# A minibinder against a helical face of Still life

A phenylalanine, flanked by two cysteines on the same helix, marks the site examined here on the arthropod protein Still life, isoform SIF type 1. Glutamates and lysines border this hydrophobic patch.

Target sequence, possibly a single domain: MSATASIALVQLLSPGIGVKTGTLHLLQEEIFRLEKEIESDFKMKHMAELQLTVVADAESKEQLNNQISQYEENMERLHCEQFRLRCYMSSLQSGELPNPKVSGLV

Starting binder, 67 residues: MSPREAGEALVRLYSSPSTSEEDAERVFRGVRRAIRRFVRAGILITSREVISDFYLEAWEDYEEERR

Predicted starting complex, target first:
């Protein structure tokens, strides 16, 4: 799950551990990785929607709708994680101490 | 307020230690609500043009939570 990886990244990158420029680089790379996962889910959702227009039976339609919902939920989760990482980057670049809510949230 | 300014304001509000826990939660709920709207509409948020519209919508959602 991407949330677990993000929590570990925040913990490893706490301000008391290391070099701020290295930390920002790692955060930028994680944001980029999440972007690629979002783009993949977007393409998979689009393909499922196209399949939905050509299948006829109710069971196949239900399965496709469930897949679409899962891609949507995953994209929502990934975008929220990206926002949290951008907020953490903003704290580091401004010189402020990280907000405990950022380090403590799933 | 421009779209870029809206995005920067949301990020700063959520990350600032002077922002109350309640207001930071309102920021996050506004952002999540806007994300859900764009995702369900089939709009890919990662493009720079769409990100601007997304941040304006997220800011409006945050302001509604404050009322």
């Amino acid at each position: 799950m991407s949330a677990t990886a993000s929590i570990a990244l925040v913990q490893l990158l706490s301000p008391g551990i290391g070099v701020k420029t290295g930390t920002l680089h790692l955060l930028q790379e994680e944001i980029f990785r999440l972007e690629k996962e979002i783009e993949s889910d977007f393409k998979m959702k689009h393909m499922a929607e196209l399949q939905l227009t050509v299948v006829a039976d109710a069971e196949s339609k239900e399965q496709l709708n469930n897949q679409i919902s899962q891609y949507e939920e995953n994209m929502e989760r990934l975008h929220c994680e990206q926002f949290r990482l951008r907020c953490y980057m903003s704290s580091l670049q401004s010189g402020e101490l990280p907000n405990p809510k950022v380090s403590g949230l799933v | 307020m421009s779209p870029r300014e809206a995005g920067e304001a949301l990020v700063r509000l959520y990350s600032s230690p002077s922002t109350s826990e309640e207001d930071a939660e309102r920021v996050f709920r506004g952002v999540r609500r806007a994300i859900r709207r764009f995702v369900r509409a089939g709009i890919l948020i990662t493009s720079r043009e769409v990100i601007s519209d997304f941040y304006l919508e997220a800011w409006e959602d945050y302001e509604e939570e404050r009322r």

The binder's first two helices lay against the target's Phe83, Cys80 and Cys87, and each variant was built from the running best and compared with it. All structures and changes in binding were computed, and none was confirmed by measurement.

## R32M + V39F

Taken as a pair, R32M + V39F appeared to disfavor predicted binding strongly. Arg32 had rested on the target's Cys80, while Val39 nestled among its Glu72, Met75 and Glu76. The variant could not be placed reliably. A phenyl ring may have overfilled the valine's niche, although neither swap was tested alone.

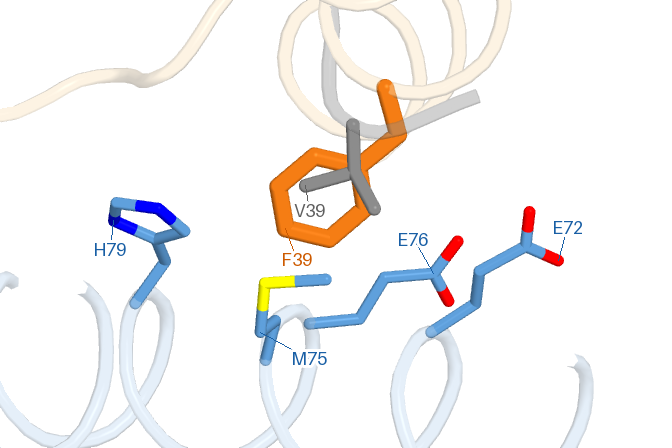
V39F near the target's Glu72, Met75 and Glu76, with the old side chain gray, the new one orange and target residues blue. Here and below, any dashes link polar atoms that lie close in one sampled model; some don't hold up in repeat predictions, and the text doesn't count them.

## Y14E + V31I + R32A

With Y14E + V31I + R32A included, the binder was predicted to fall far behind the running best. Tyr14 had covered the target's Phe83, Cys87 and Val102, Val31 had met Phe83, and Arg32 had met Cys80. No dependable complex emerged. Replacing an aromatic ring with a carboxylate on this nonpolar surface was a plausible cause.

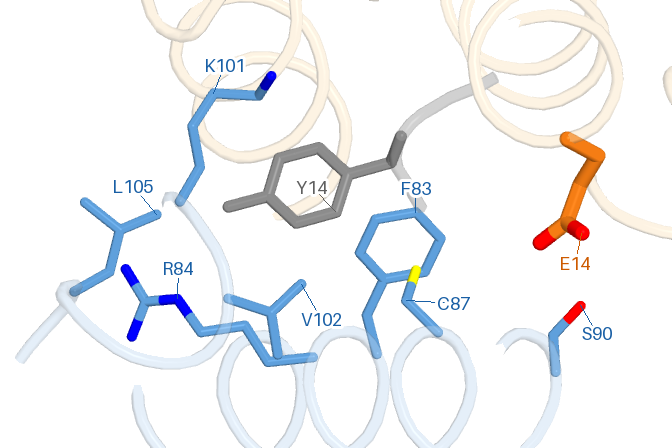
Y14E laid onto the earlier pose, near the target's Phe83, Cys87 and Val102.

## S15P + F28I

The S15P + F28I variant's modelled grip was much looser than before. Ser15 had touched the target's Cys87, and Phe28 had spanned its Cys80 and Arg84; the new arrangement was uncertain. Proline removes a backbone NH and can distort a helix, while isoleucine lacks a ring's reach, so either could have contributed.

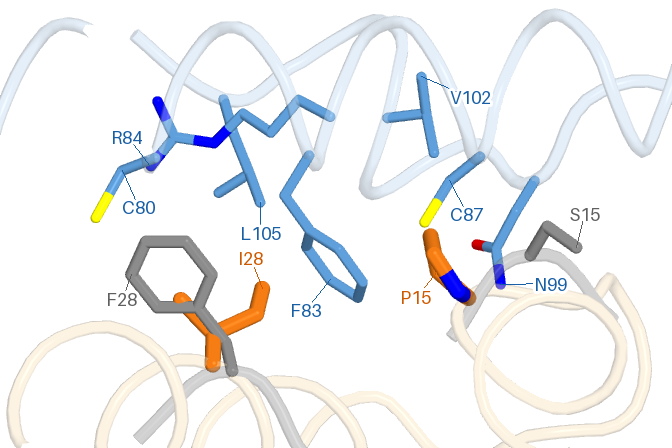
S15P + F28I laid onto the earlier pose, near the target's Cys80, Arg84 and Cys87.

## S15G + R36E + L44F

The binder bearing S15G + R36E + L44F greatly underperformed the running best in prediction, and found no convincing position. Arg36 had formed a salt bridge with the target's Glu76, so a glutamate there would be expected to repel it. Ser15, against the target's Cys87, and Leu44, against its Glu39 and Phe42, changed too, leaving the cause unresolved.

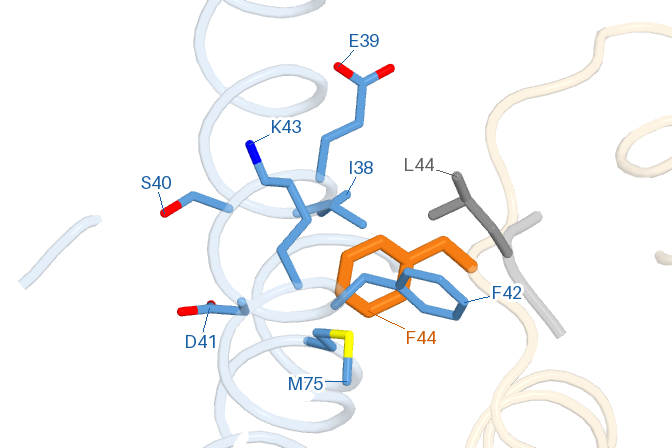
L44F laid onto the earlier pose, near the target's Glu39 and Phe42.

## V27K + I45L

After V27K + I45L, the binder was expected to bind far more loosely. Leu45 preserved isoleucine's contact with the target's His79, but Lys27 did not keep valine's hold on Phe83. The binder shifted, and its first helix lost contacts with the target's Cys87 and Val102. A charge was probably unwelcome beside the central ring.

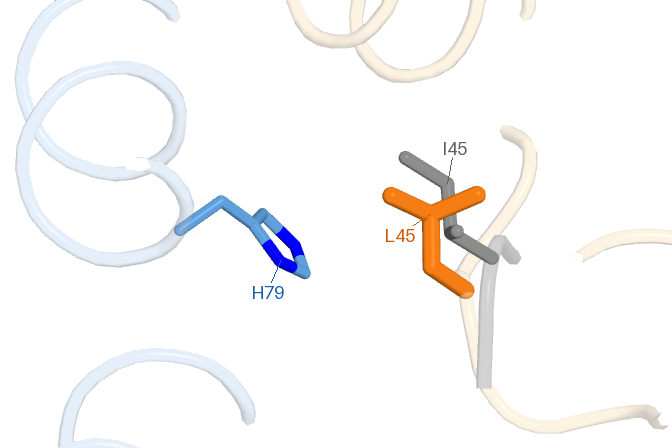
I45L beside the target's His79, with the old binder laid onto the new pose.

## L10W + S16N + R40Y

Taken together, L10W + S16N + R40Y weighed heavily against predicted binding. Leu10 had grazed the target's Phe83, Ser16 had made a backbone hydrogen bond with its Asn99, and Arg40 had paired with its Glu76. With no trustworthy model of the variant, added bulk could not be separated from lost charge.

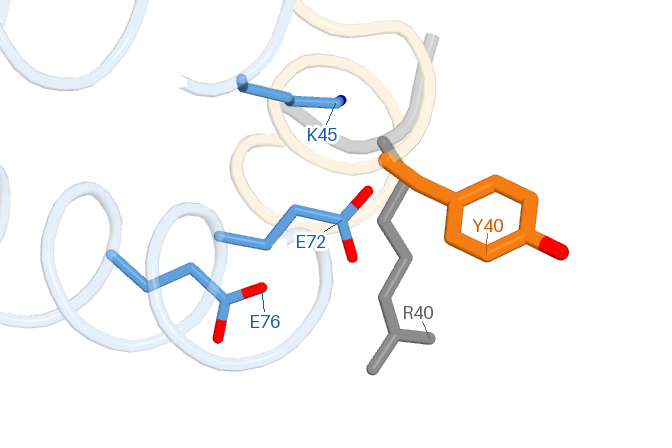
R40Y laid onto the earlier pose, near the target's Lys45, Glu72 and Glu76.

## V11I + I51R

With V11I + I51R included, the binder was predicted to outbind the running best. Val11 had reached only the target's Cys87; isoleucine, a carbon longer, also reached Phe83 and Arg86. On the third helix, Arg51 replaced an unengaged isoleucine and formed a salt bridge with the target's Glu35, despite the like charge of Arg86 nearby. The binder's Tyr55 also settled against Phe83. Fuller packing and the new ion pair may both have helped, and both swaps were carried forward.

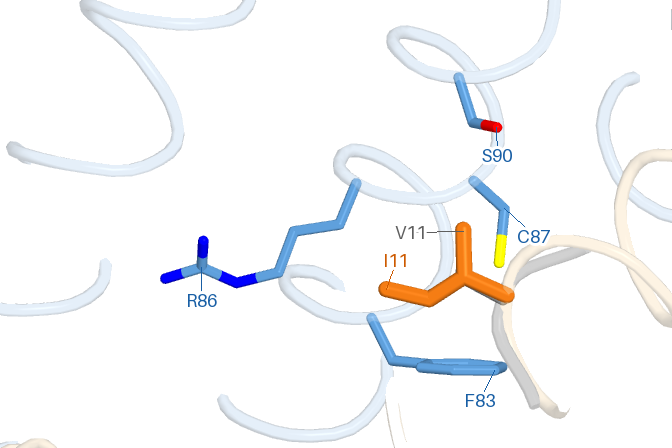
V11I beside the target's Phe83, Arg86 and Cys87.

## I11A + R51I

The I11A + R51I variant's computed grip was looser than before. Ala11 only brushed the target's Cys87, Ile51 gave up the bridge to its Glu35, and Tyr55 left Phe83. Undoing those recent gains probably explained the decline.

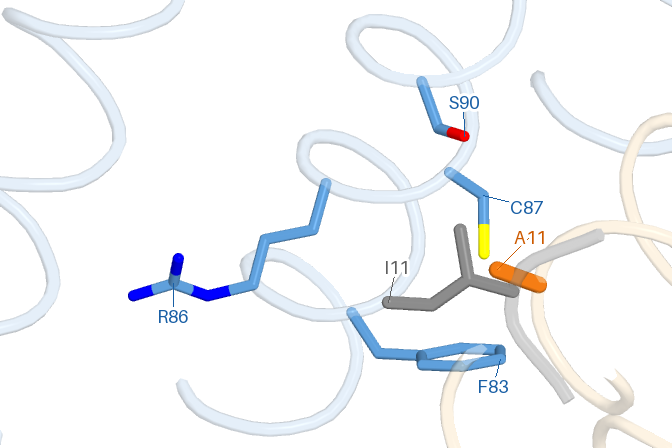
I11A beside the target's Phe83, Arg86 and Cys87.

## S15T + I35L + Y55M

The binder bearing S15T + I35L + Y55M was predicted to underperform the running best. Thr15 touched the target's Cys87 and Ser91 but lacked serine's hydrogen bonds with Ser91 and Asn99. Leu35 kept the target's His79 and Cys80 but lost Glu76. Met55 scarcely reached Phe83, from which Ile11 and Val27 also withdrew, suggesting that modest changes of shape had loosened the whole cluster.

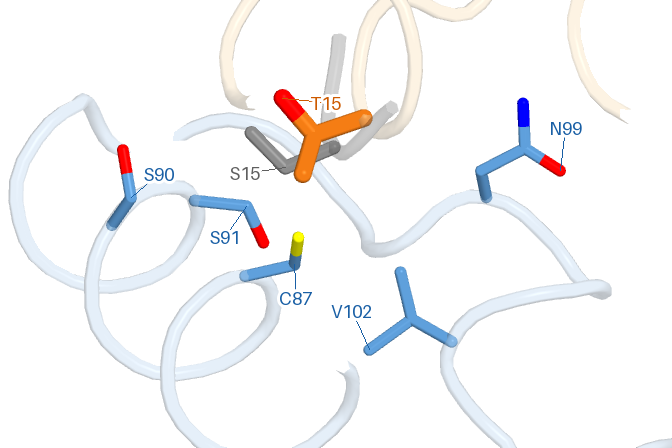
S15T near the target's Cys87, Ser91 and Asn99.

## I11F + V50E + Y55F

After I11F + V50E + Y55F, the binder was expected to bind as before. Phe11 retained isoleucine's contacts and added the target's Ser90, while position 50 stayed out of contact. Phe55 left Phe83 and merely skimmed the target's Arg86, and the Arg51 salt bridge disappeared. Gains and losses may have cancelled, and the running best stood.

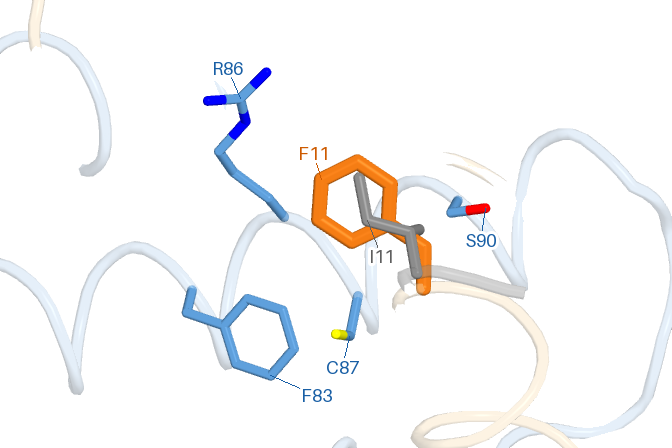
I11F beside the target's Phe83, Arg86, Cys87 and Ser90.

## Y14L + S16P + Y55I

As a set, Y14L + S16P + Y55I appeared to disfavor modelled binding sharply. Leu14 kept only the target's Cys87, losing Phe83 and Val102, and Pro16 lacked serine's backbone hydrogen bond with Asn99. Ile55 hardly met Phe83, and Ile11 and Val27 lost it as well. Aliphatic side chains apparently could not replace the tyrosines' broad cover, though the proline may have shared the blame.

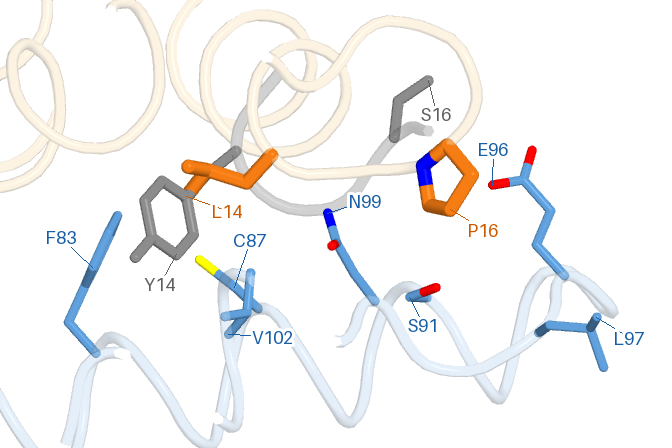
Y14L + S16P near the target's Phe83, Cys87, Asn99 and Val102.

## I11S + R32A

With I11S + R32A included, the binder was predicted to trail the running best. Small, polar Ser11 abandoned the target's Phe83 and Arg86, Ala32 only grazed Cys80, and Val27 slipped off Phe83. Tyr14 gained a hydrogen bond to the target's Arg84, and Arg40 a salt bridge with its Glu72, but these apparently did not repay the lost packing.

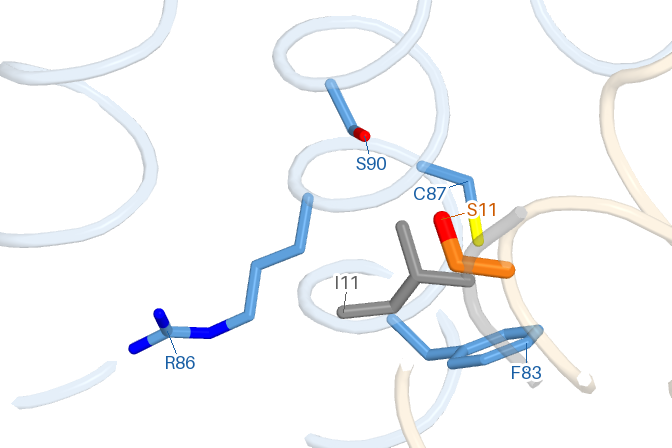
I11S beside the target's Phe83, Cys87 and Ser90.

## V31L + R36Y

The V31L + R36Y variant's predicted grip was far looser than before. Val31 had pressed against the target's Phe83 and Arg36 had paired with its Glu76, but neither replacement held a lasting contact. The binder moved, and Ile35 lost the target's Cys80. Crowding at the center or removal of the ion pair could have displaced it.

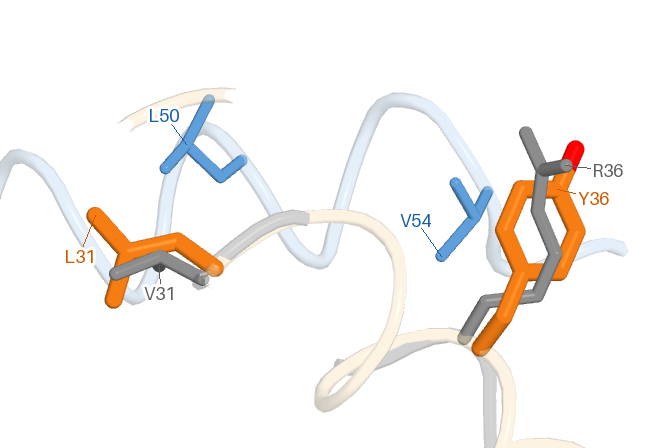
V31L + R36Y with the target's Leu50 and Val54, the old binder laid onto the new pose.

## S15R + R40K

The binder bearing S15R + R40K performed like the running best in prediction. Arg15 kept the backbone bond with the target's Asn99 and, in place of serine's bond with Ser91, made hydrogen bonds to Ser90 and Ser94 and a salt bridge with Glu96. Lys40 paired with the target's Glu72, which Arg40 had only brushed in the running best. Exposed polar contacts compete with water, which may explain why they brought no gain. Neither swap was kept.

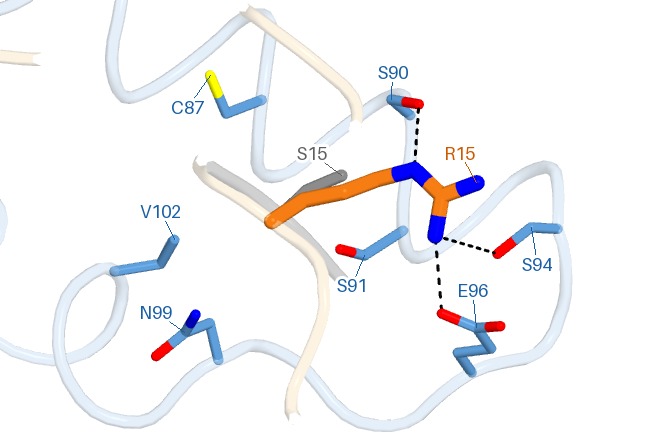
S15R near the target's Ser90, Ser94, Glu96 and Asn99.

## R40H + L44R

After R40H + L44R, predicted binding was about as before. His40 made a backbone hydrogen bond with the target's Lys45, which arginine had only grazed, and Arg44 lay against its Phe42 as leucine had, probably using its hydrocarbon stem. The Arg51 bridge and Tyr55's contact with Phe83 lapsed without evident net cost. The running best was unchanged.

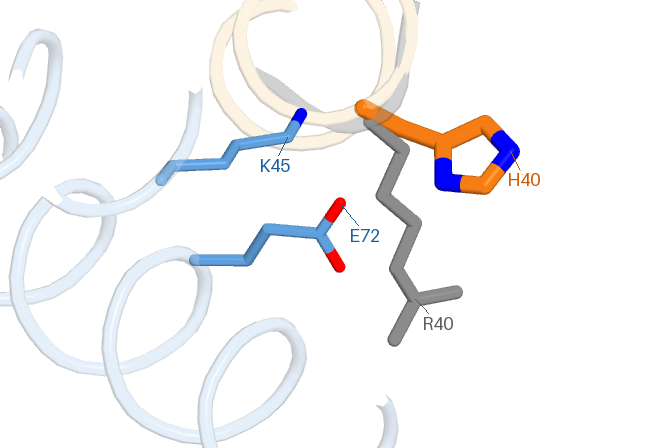
R40H near the target's Lys45 and Glu72.

## Y14W + I35Y

Taken together, Y14W + I35Y strongly disfavored computed binding. Trp14 kept tyrosine's contacts and added the target's Arg84, while Tyr35 held His79 and Cys80 but lost Glu76. Arg32 gained a bridge to the target's Glu76, yet Ile11 came off Phe83. The contacts hardly explained so large a drop; the bigger rings may have spoiled the fit.

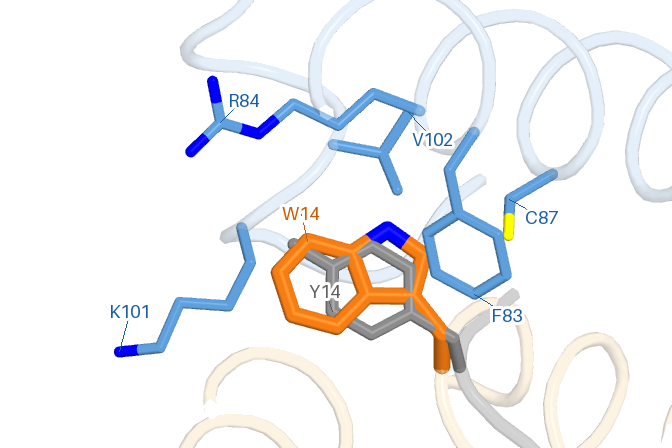
Y14W beside the target's Phe83, Arg84, Cys87 and Val102.

## R32A + F54M + E65D

With R32A + F54M + E65D included, the binder was predicted to outbind the running best. Ala32 kept only a trace of arginine's contact with the target's Cys80, and third-helix positions 54 and 65 made no lasting contact before or after. Ser15 gained a hydrogen bond to the backbone of the target's Cys87, but the contacts did not reveal which swap helped. All three were carried forward. The earlier setbacks involving R32A therefore probably came from its companions.

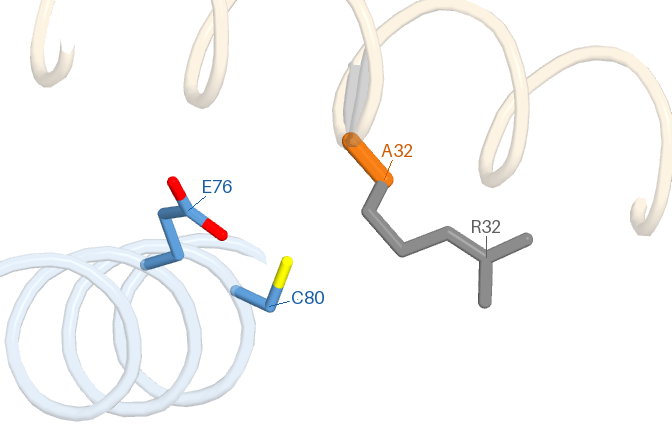
R32A near the target's Glu76 and Cys80.

## V27I + I35Y + Y55W

The V27I + I35Y + Y55W variant's modelled grip was much looser than before. Ile27 met the target's Phe83 only faintly, and Tyr35 again lost Glu76, although Trp55 reached both Phe83 and Arg86. Leu10 left Phe83, and Ser15 lost its backbone bond with the target's Asn99. The recurrence of I35Y in a large decline suggested that a ring fitted poorly there.

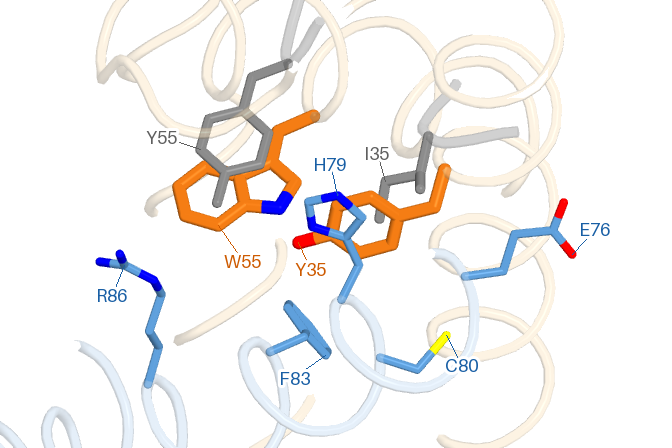
I35Y + Y55W near the target's Glu76, His79, Cys80, Phe83 and Arg86.

## F28H + V39Y + I45K

The binder bearing F28H + V39Y + I45K was predicted to fall far short of the running best, and could not be positioned reliably. The swaps put more polar groups where Phe28 had covered the target's Cys80, Phe83 and Arg84, and where Ile45 had met its His79. They also put a ring into Val39's niche by the target's Met75, echoing V39F. Any of these could have disturbed the fit.

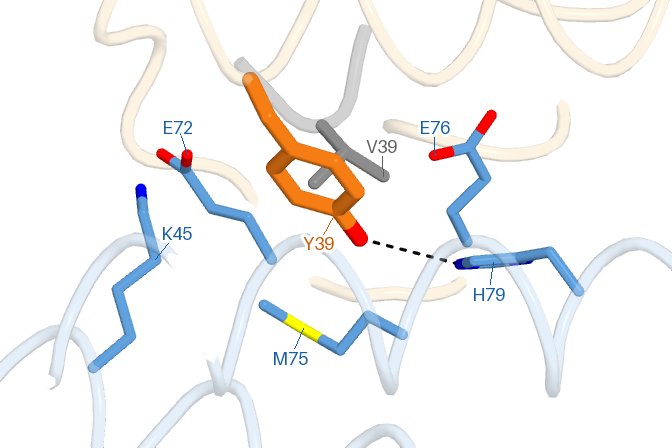
V39Y laid onto the earlier pose, near the target's Glu72, Met75 and Glu76.

## What the target wants

The best design overall carried V11I + R32A + I51R + F54M + E65D. It was predicted to bind far better than the starting binder, with a confidently modelled interface.

Final sequence: MSPREAGEALIRLYSSPSTSEEDAERVFRGVARAIRRFVRAGILITSREVRSDMYLEAWEDYEEDRR

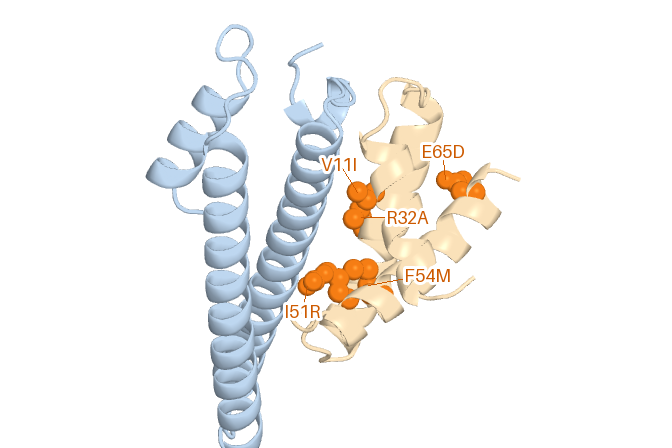
The final complex, with the target pale blue, the binder pale orange and side chains that differ from the start as orange spheres.

The predictions favored a closely fitted hydrophobic collar around the target's Phe83, supplied by the binder's Leu10, Ile11, Tyr14, Val27, Phe28, Val31 and Tyr55. Position 11 called for a substantial nonpolar side chain: isoleucine served, phenylalanine was tolerated, and alanine or serine accompanied losses. Tyrosine at 14 and phenylalanine at 28 suited the flanking surfaces. Toward the target's Met75, His79 and Cys80, the models preferred compact, branched side chains at binder positions 35, 39 and 45.

Around that core, they favored Arg36 opposite the target's Glu76, and serines at 15 and 16 for backbone hydrogen bonds with its Asn99. Arginine was tolerated at 15, and binder positions 32, 40 and 44 also allowed some change. Arg51's salt bridge was absent from the final model, so it seemed less dependable than the packing.

Because the swaps came in groups, the cautions remain inferences. The predictions argued against charges in the collar, rings at binder positions 35 or 39, proline at 15 or 16, and giving up the packing around the target's Phe83 for exposed polar contacts.